Q: The target is an SCP2 sterol-binding domain-containing protein from unclassified Candidatus Dadabacteria, possibly a single domain of it: MLKDRLHIGFSETAEEEWNLIREKIGNGIELPLPDSGRWFEATLDGDNIKIEGAKLNVRPIMINPPETITFEDFKKVVDIYPDILKGGVQMMSGKLELQKTMTNFKYIFMLIYSLV

The starting binder is a nanobody: QLQLVESGGGLVQPGGSLRLSCEASGFTDRPISSGWYRQAPGKQRELVAFIYMFGGTDYADSVKGRFTISRDNAKNTVYLQMNSLRPEDTAIYYCAASPVRGGTIIDYWGKGTPVTVSS

Structure prediction before any mutation:
């Protein structure tokens, strides 16, 4: 089930997934965070994605200044995303170190989880 | 098909304890948030405690230090340990879970389990 969903929703390249996500973002989208349930807004910003506190939802995250997500940031998370969804072993490995050193990890995770 | 079933409610004296359980079935994704709301007669439904996908928790101020939310992923079950119960904790307690589908949060609710705190 989970493997089949990841396979179906996952393109052959990180670039294809990046473009799909940007298309679904469109004029902006609001999503909850997986650690706190506070909400962020993602908007297109040139070749990047800009992250701000949500404007329409009741519990926005407090972000100052806005975060920027680049394709390179996105690719790092795509490379480990299937392992995170398996749980257990990967949560106990060094894969969680990326979350500790990458401040925009949780936004990228939610873009993939929600839109792909 | 998607169901949340609460159990563990009942009648208890002030100062007592109860443990609520919420078993989920039919969910294919781990929800972004799971937890408990409550509604006392004549009151608005209010958040009690939530646990998020990455393990963070939220509690209403009125229950902090007395209630503890936890999760057993192997059993697809979320628990609410309620200690030092007070008459004002009397309510119907609802389990809720919120997966994300296609960029949209979808809220699922249980039918509720009543808790009465009375001497």
């Amino acid at each position: 089930m989970l493997k089949d969903r990841l396979h179906i929703g996952f393109s052959e390249t990180a670039e294809e997934e990046w473009n799909l996500i940007r298309e679904k973002i469109g004029n902006g989208i609001e999503l909850p965070l997986p650690d706190s349930g506070r909400w962020f807004e993602a908007t297109l910003d040139g070749d990047n994605i800009k992250i701000e506190g949500a404007k329409l939802n009741v519990r926005p995250i407090m972000i100052n200044p806005p975060e920027t997500i680049t394709f390179e940031d996105f690719k790092k998370v795509v490379d480990i995303y299937p392992d995170i969804l398996k749980g257990g072993v990967q949560m106990m490995s060094g894969k969680l170190e990326l979350q500790k050193t990458m401040t925009n990890f949780k936004y990228i995770f939610m873009l993939i989880y929600s839109l792909v | 098909q998607l169901q949340l079933v609460e159990s563990g409610g009942g009648l208890v004296q002030p100062g007592g304890s109860l443990r609520l359980s919420c078993e989920a079935s039919g969910f294919t994704d781990r929800p972004i948030s799971s937890g408990w709301y409550r509604q006392a007669p004549g009151k608005q439904r209010e958040l009690v405690a939530f646990i998020y996908m990455f393990g963070g928790t939220d509690y209403a101020d009125s229950v902090k230090g007395r209630f503890t939310i936890s999760r057993d992923n192997a059993k697809n079950t979320v628990y609410l340990q309620m200690n030092s119960l007070r008459p004002e904790d009397t309510a119907i307690y609802y389990c809720a879970a919120s997966p994300v589908r296609g960029g949209t949060i979808i809220d699922y609710w249980g039918k509720g389990t009543p808790v009465t705190v009375s001497s």

Where do they meet?

A: Structures and binding outcomes here are all computed, not measured. Numbering runs sequentially along each chain, without an antibody scheme.

The binder's CDR1 lies against target Tyr113, on a helix, and CDR3 reaches target Pro32, Trp39, Tyr113 and Ser114. CDR2 follows the target loop around Pro34, touches helical Phe105 and Phe109, and forms a salt bridge with target Arg59.

Q: Classify p.Ile32Tyr, in CDR1, as affinity-enhancing, affinity-reducing or neutral.

A: Predicted to be strongly affinity-enhancing. Isoleucine packs against target Pro32, Met110 and Tyr113, whereas tyrosine only grazes Tyr113. The benefit may come from its neighbours: binder Asp29 gains a backbone hydrogen bond with target Gly88, and binder Arg30, previously bonded to Tyr113 through its own backbone, now uses its side chain. This mutant becomes the template, the best design so far, on which further mutations are made.

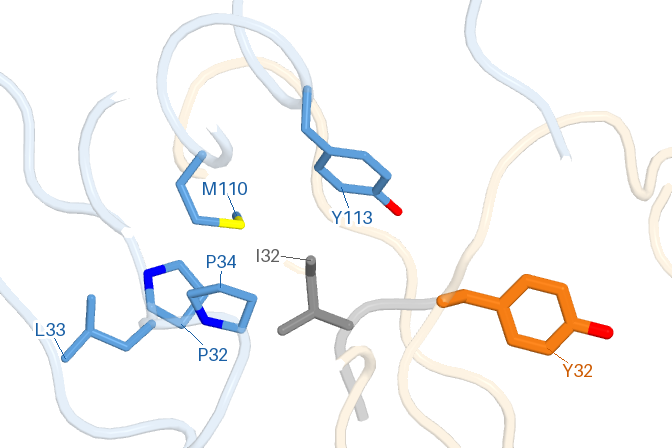
The p.Ile32Tyr site, old side chain gray and new orange, with target Pro32, Met110 and Tyr113 in blue. Here and below, any dashes link polar atoms that lie close in one sampled model; only those that persist from model to model count as bonds in the text.

Q: Does p.Phe54Asp, in CDR2, cost us anything in binding?

A: Yes, a great deal is predicted to be lost, and no reliable pose emerges. Phenylalanine nestles among target Pro34, Met92, Phe105 and Phe109. Burying a charge in that greasy pocket, beside target Asp35, is probably costly.

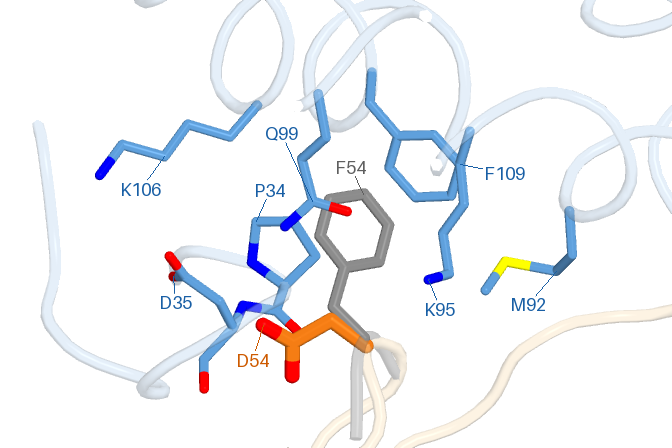
The p.Phe54Asp mutant laid onto the template's pose, near target Pro34, Asp35, Met92 and Phe109.

Q: With p.Val100His, in CDR3, is binding tightened or loosened?

A: Much loosened, by the look of the prediction. Valine rests on target Pro32 and Met110. The larger, more polar histidine may fit that nonpolar patch poorly, though its complex is too uncertain to tell.

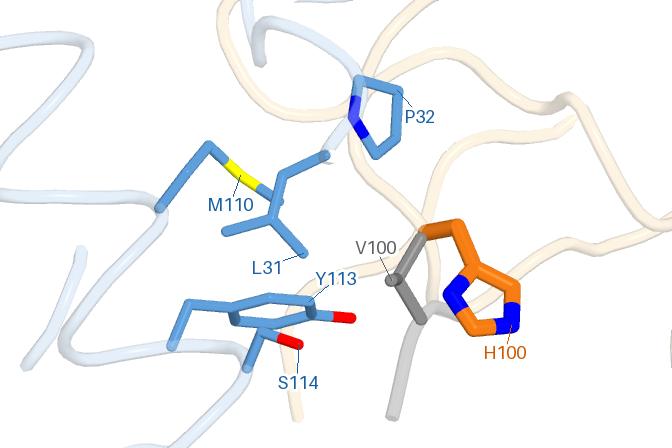
The p.Val100His mutant overlaid on the template's pose, with target Pro32, Met110 and Tyr113.

Q: Would p.Arg101Leu, next door, make a stronger or weaker binder?

A: Weaker, as modelled. Arginine only brushes target Tyr113 and Ser114, and leucine only brushes target Pro32. The cost may be indirect, since binder Gly102 loses its backbone hydrogen bond with Ser114 and binder Ile105 leaves target Trp39.

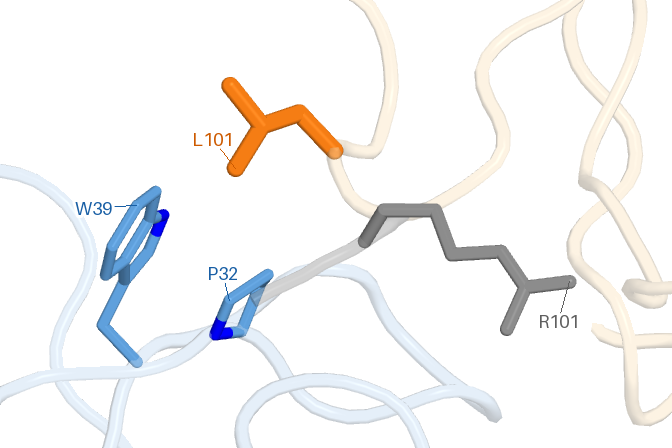
The p.Arg101Leu site, with the old binder laid onto the new pose, near target Pro32 and Trp39.

Q: Gain, loss or no change from p.Asp58Ser, in CDR2?

A: A large predicted loss, with no convincing placement of the binder. Aspartate makes the salt bridge to target Arg59, which a short, neutral serine presumably cannot replace.

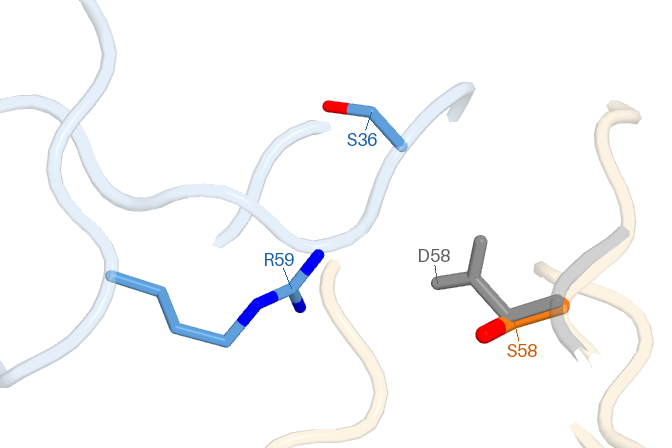
The p.Asp58Ser mutant set on the template's pose, beside target Ser36 and Arg59.

Q: How would you classify the effect of p.Tyr52Trp, also in CDR2?

A: Affinity-reducing, in the prediction. Both rings lie along target Asp35, Ser36 and Gly37, but tryptophan lacks tyrosine's hydrogen bond to the Ser36 backbone. Binder Asp29 also loses its bond with target Gly88. New contacts elsewhere, with target Val89 and Leu96, apparently do not compensate.

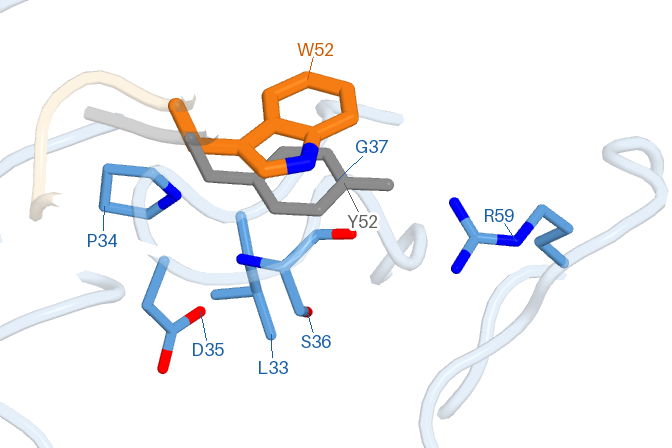
The p.Tyr52Trp site with target Asp35, Ser36 and Gly37.

Q: Is there a binding cost to p.Arg30Met, in CDR1?

A: Yes, binding is expected to weaken. Arginine lies against target Tyr113 and hydrogen-bonds to its backbone. Methionine's side chain cannot donate that bond, and it holds Tyr113 only through its own backbone. Binder Asp29 and Pro31 also let go of target Gly88 and Met91, respectively.

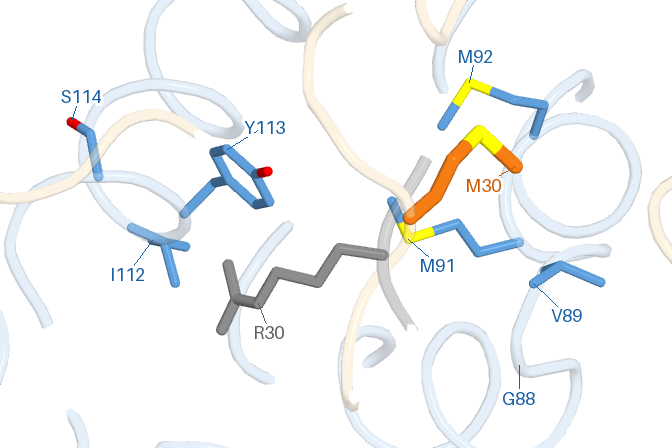
The p.Arg30Met site with target Gly88, Met91 and Tyr113.

Q: Does p.Phe54Leu tighten or loosen binding?

A: It loosens it greatly in the model, and the pose moves. Leucine keeps the backbone hydrogen bond with target Pro34 and still touches Pro34, Met92 and Phe109, but misses target Asp35, Lys95, Gln99, Phe105 and Lys106. Hydrophobicity seems insufficient without the ring's reach.

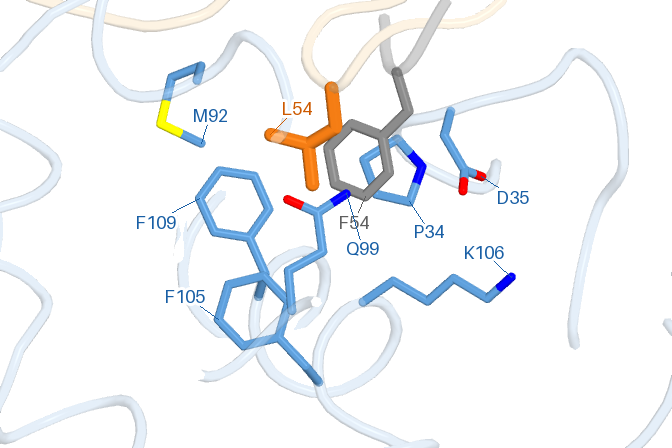
The p.Phe54Leu site among target Pro34, Met92, Phe105 and Phe109.

Q: If p.Arg30Pro were made, would you call the binder stronger or weaker?

A: Neither; predicted binding is comparable, and the template stays. Arginine's side-chain hold on target Tyr113 goes, but in a shifted pose proline meets target Leu85, Val89 and Met92, while binder Tyr32 engages target Pro32 and Leu33. These gains may offset the contacts CDR1 gives up.

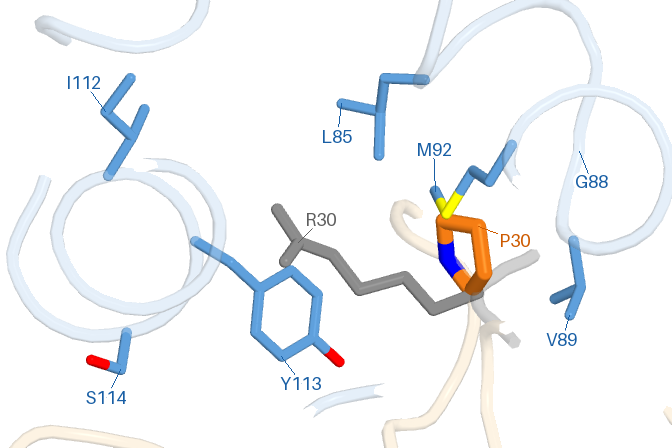
The p.Arg30Pro site with target Leu85, Val89, Met92 and Tyr113.

Q: Gain, loss or no change with p.Arg30Gly?

A: A heavy computed loss, leaving no trustworthy pose. Glycine offers neither arginine's side-chain contacts with target Tyr113 nor proline's alternative packing, and it may make CDR1 too flexible.

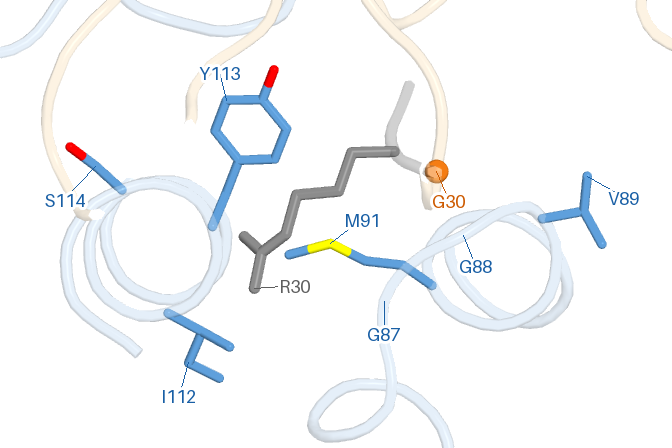
The p.Arg30Gly mutant laid onto the template's pose, near target Gly88, Val89 and Tyr113.

Q: Is p.Phe54Trp affinity-enhancing, affinity-reducing or neutral?

A: Sharply affinity-reducing, by prediction, and the binder finds no settled position. The pocket that holds phenylalanine between target Pro34, Met92 and Phe109 may be too small for a double ring.

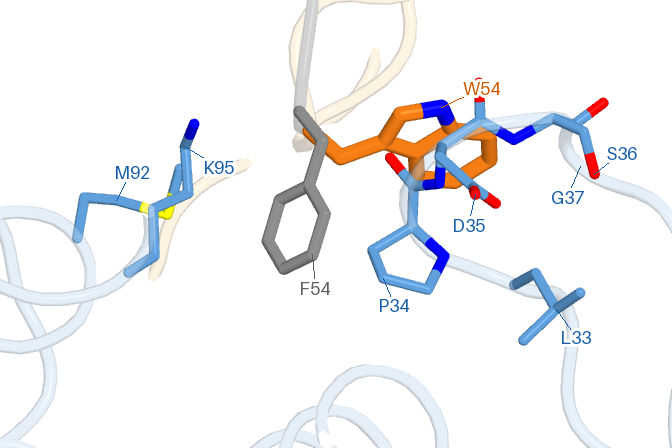
The p.Phe54Trp mutant overlaid on the template's pose, with target Pro34, Met92 and Lys95.

Q: Does p.Tyr32Val cost us anything?

A: Yes, modelled binding drops. Tyrosine's light touch on target Tyr113 gives way to valine packing against target Pro32. The binder shifts, losing its Asp29 bond to target Gly88 and its Arg30 side-chain hold on Tyr113. The isoleucine design lacks those too, suggesting that tyrosine supports a better loop arrangement than either beta-branched residue.

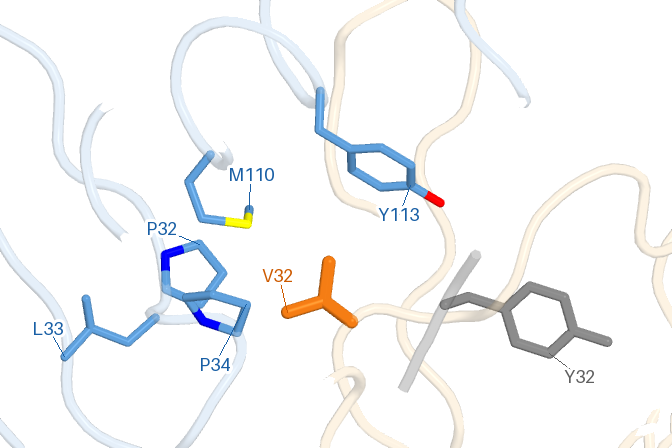
The p.Tyr32Val site with target Pro32, Met110 and Tyr113.

Q: With p.Tyr52Leu, is binding tightened or loosened?

A: Greatly loosened, going by the prediction, which gives no dependable complex. Leucine has neither the flat ring that covers target Asp35 to Gly37 nor the hydroxyl that bonds to Ser36, and both probably matter.

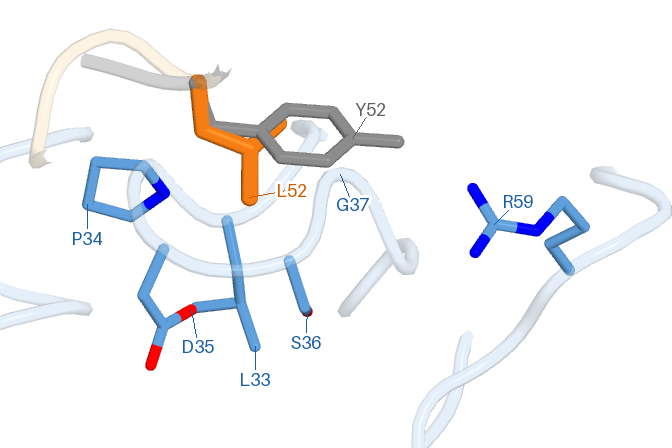
The p.Tyr52Leu mutant set on the template's pose, along target Asp35, Ser36 and Gly37.

Q: Stronger or weaker with p.Tyr52Gln?

A: Far weaker, as computed, with the pose in doubt. Glutamine can form hydrogen bonds, but that alone seems inadequate. Since tryptophan costs less than leucine or glutamine, the target loop around Ser36 appears to prefer an aromatic face.

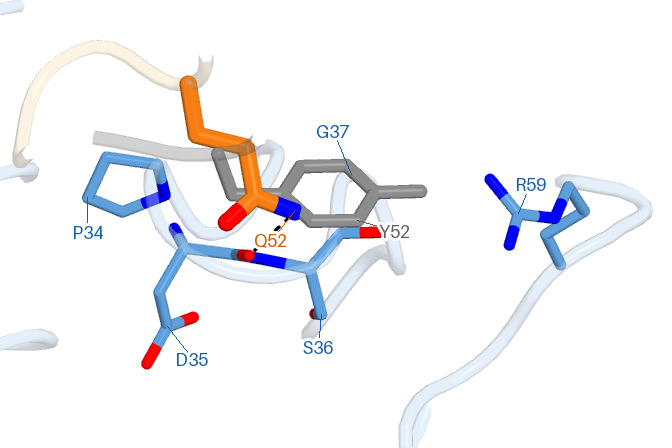
The p.Tyr52Gln site with target Asp35, Ser36, Gly37 and Arg59.

Q: Gain, loss or no change from p.Phe54Tyr?

A: A large predicted loss, with no credible binding position. The only addition is a hydroxyl, which may lack room or a polar partner where phenylalanine meets target Met92 and Phe109.

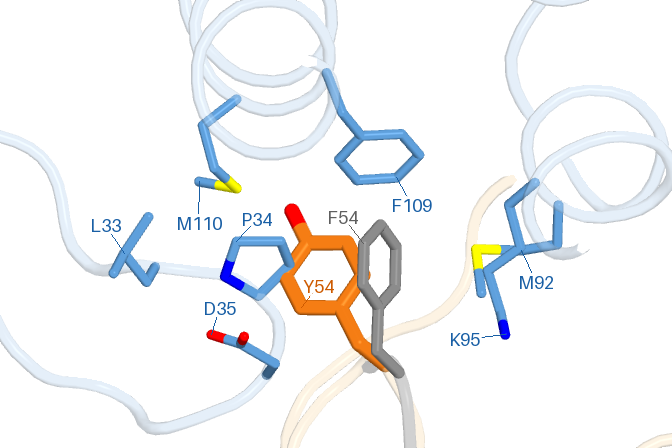
The p.Phe54Tyr mutant laid onto the template's pose, near target Pro34, Met92 and Phe109.

Q: Classify p.Pro31Arg, in CDR1, by its effect on affinity.

A: Strongly affinity-reducing in the model, and the complex is poorly defined. Proline tucks against target Gly88, Met91, Met92 and Tyr113. A long, charged side chain probably suits that mostly nonpolar spot badly, and the loop loses proline's stiffness.

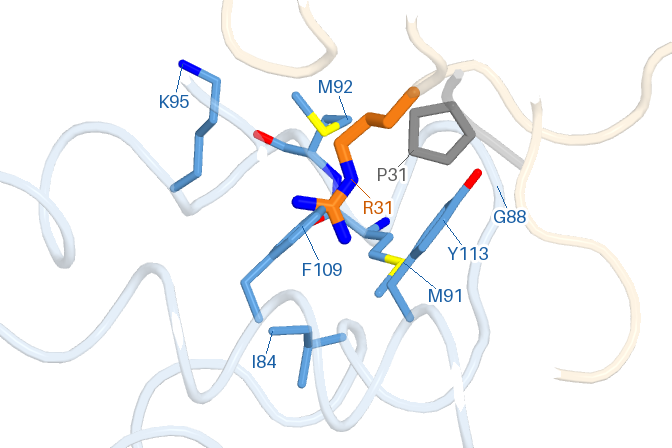
The p.Pro31Arg mutant overlaid on the template's pose, with target Gly88, Met91, Met92 and Tyr113.

Q: Does p.Pro99Phe, in CDR3, cost any binding?

A: No, it is predicted to gain binding, and this mutant becomes the template. Both residues merely skim target Tyr113, so direct contact does not explain the gain. Elsewhere, binder Pro31 trades target Met91 for Leu85 and Val89, and binder Phe54 trades target Lys95 for Leu96, which may improve hydrophobic packing.

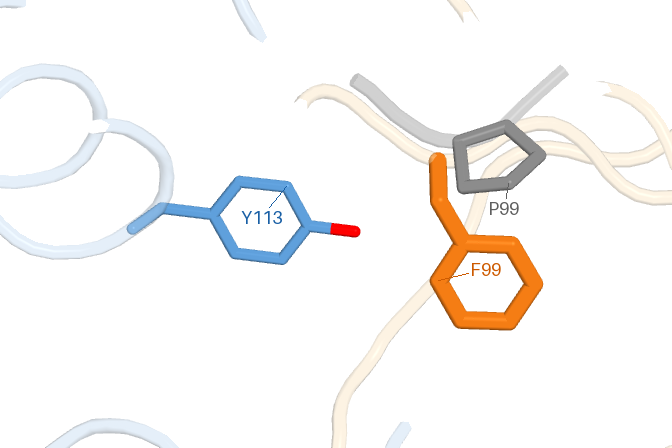
The p.Pro99Phe site with target Tyr113.

Q: On that template, does p.Arg30Asn tighten or loosen binding?

A: It loosens it, by the look of the model. Asparagine gives up arginine's side-chain contacts with target Tyr113, instead touching target Val89 and Met92 and bonding to the Val89 backbone. Binder Tyr32 gains target Pro32 and Leu33, but binder Asp29 loses its bond to target Gly88, and binder Pro31 loses target Leu85 and Gly88. Proline at position 30 makes a similar trade without penalty on the earlier template, so contacts explain this only partly.

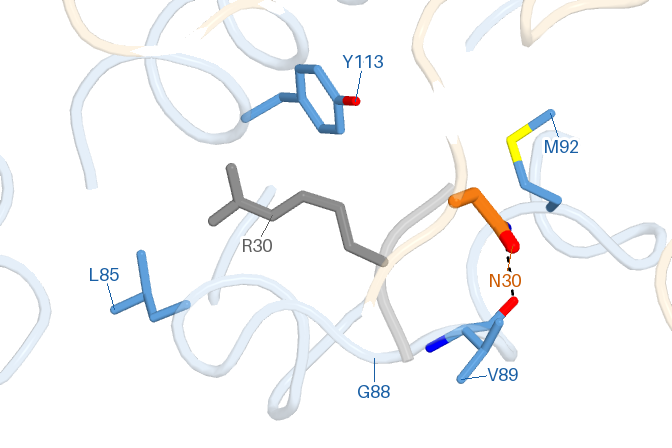
The p.Arg30Asn site with target Gly88, Val89, Met92 and Tyr113.

Q: Which design is best overall?

A: The p.Ile32Tyr/p.Pro99Phe mutant, which has a confidently modelled interface and is predicted to bind far better than the start: QLQLVESGGGLVQPGGSLRLSCEASGFTDRPYSSGWYRQAPGKQRELVAFIYMFGGTDYADSVKGRFTISRDNAKNTVYLQMNSLRPEDTAIYYCAASFVRGGTIIDYWGKGTPVTVSS

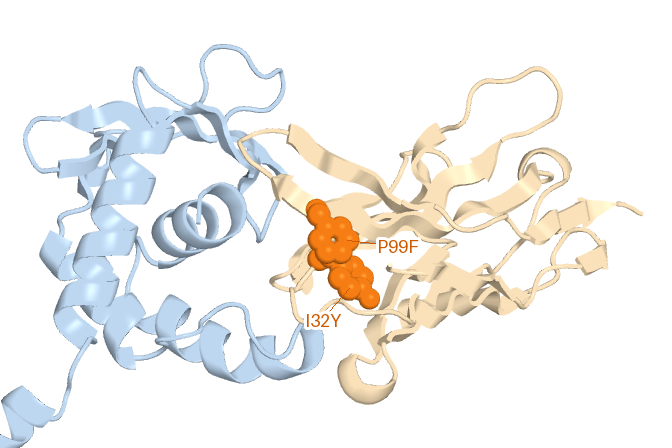
The whole final complex, target pale blue and binder pale orange, with binder Tyr32 and Phe99 as orange spheres.

Q: What does this target want from a binder?

A: In CDR2, the predictions favor Phe54 in the pocket by target Pro34 and Phe109, Tyr52 with its ring and hydroxyl against target Ser36, and acidic Asp58 opposite target Arg59. They also favor compact, nonpolar residues at binder Pro31, against target Met92 and Tyr113, and at binder Val100, against target Pro32 and Met110. Binder position 30 suits arginine, with proline comparable where tried. The binder's aromatic Tyr32 and Phe99 help despite little direct contact, perhaps by shaping their loops.

The predictions argue against resizing Phe54 or making it polar, removing the ring at 52 or the charge at 58, and putting glycine at 30 or bulky polar residues at 31 or 100. Even the binder's lightly touching Arg101 fares better than leucine, so sparse contact does not make a position free to change.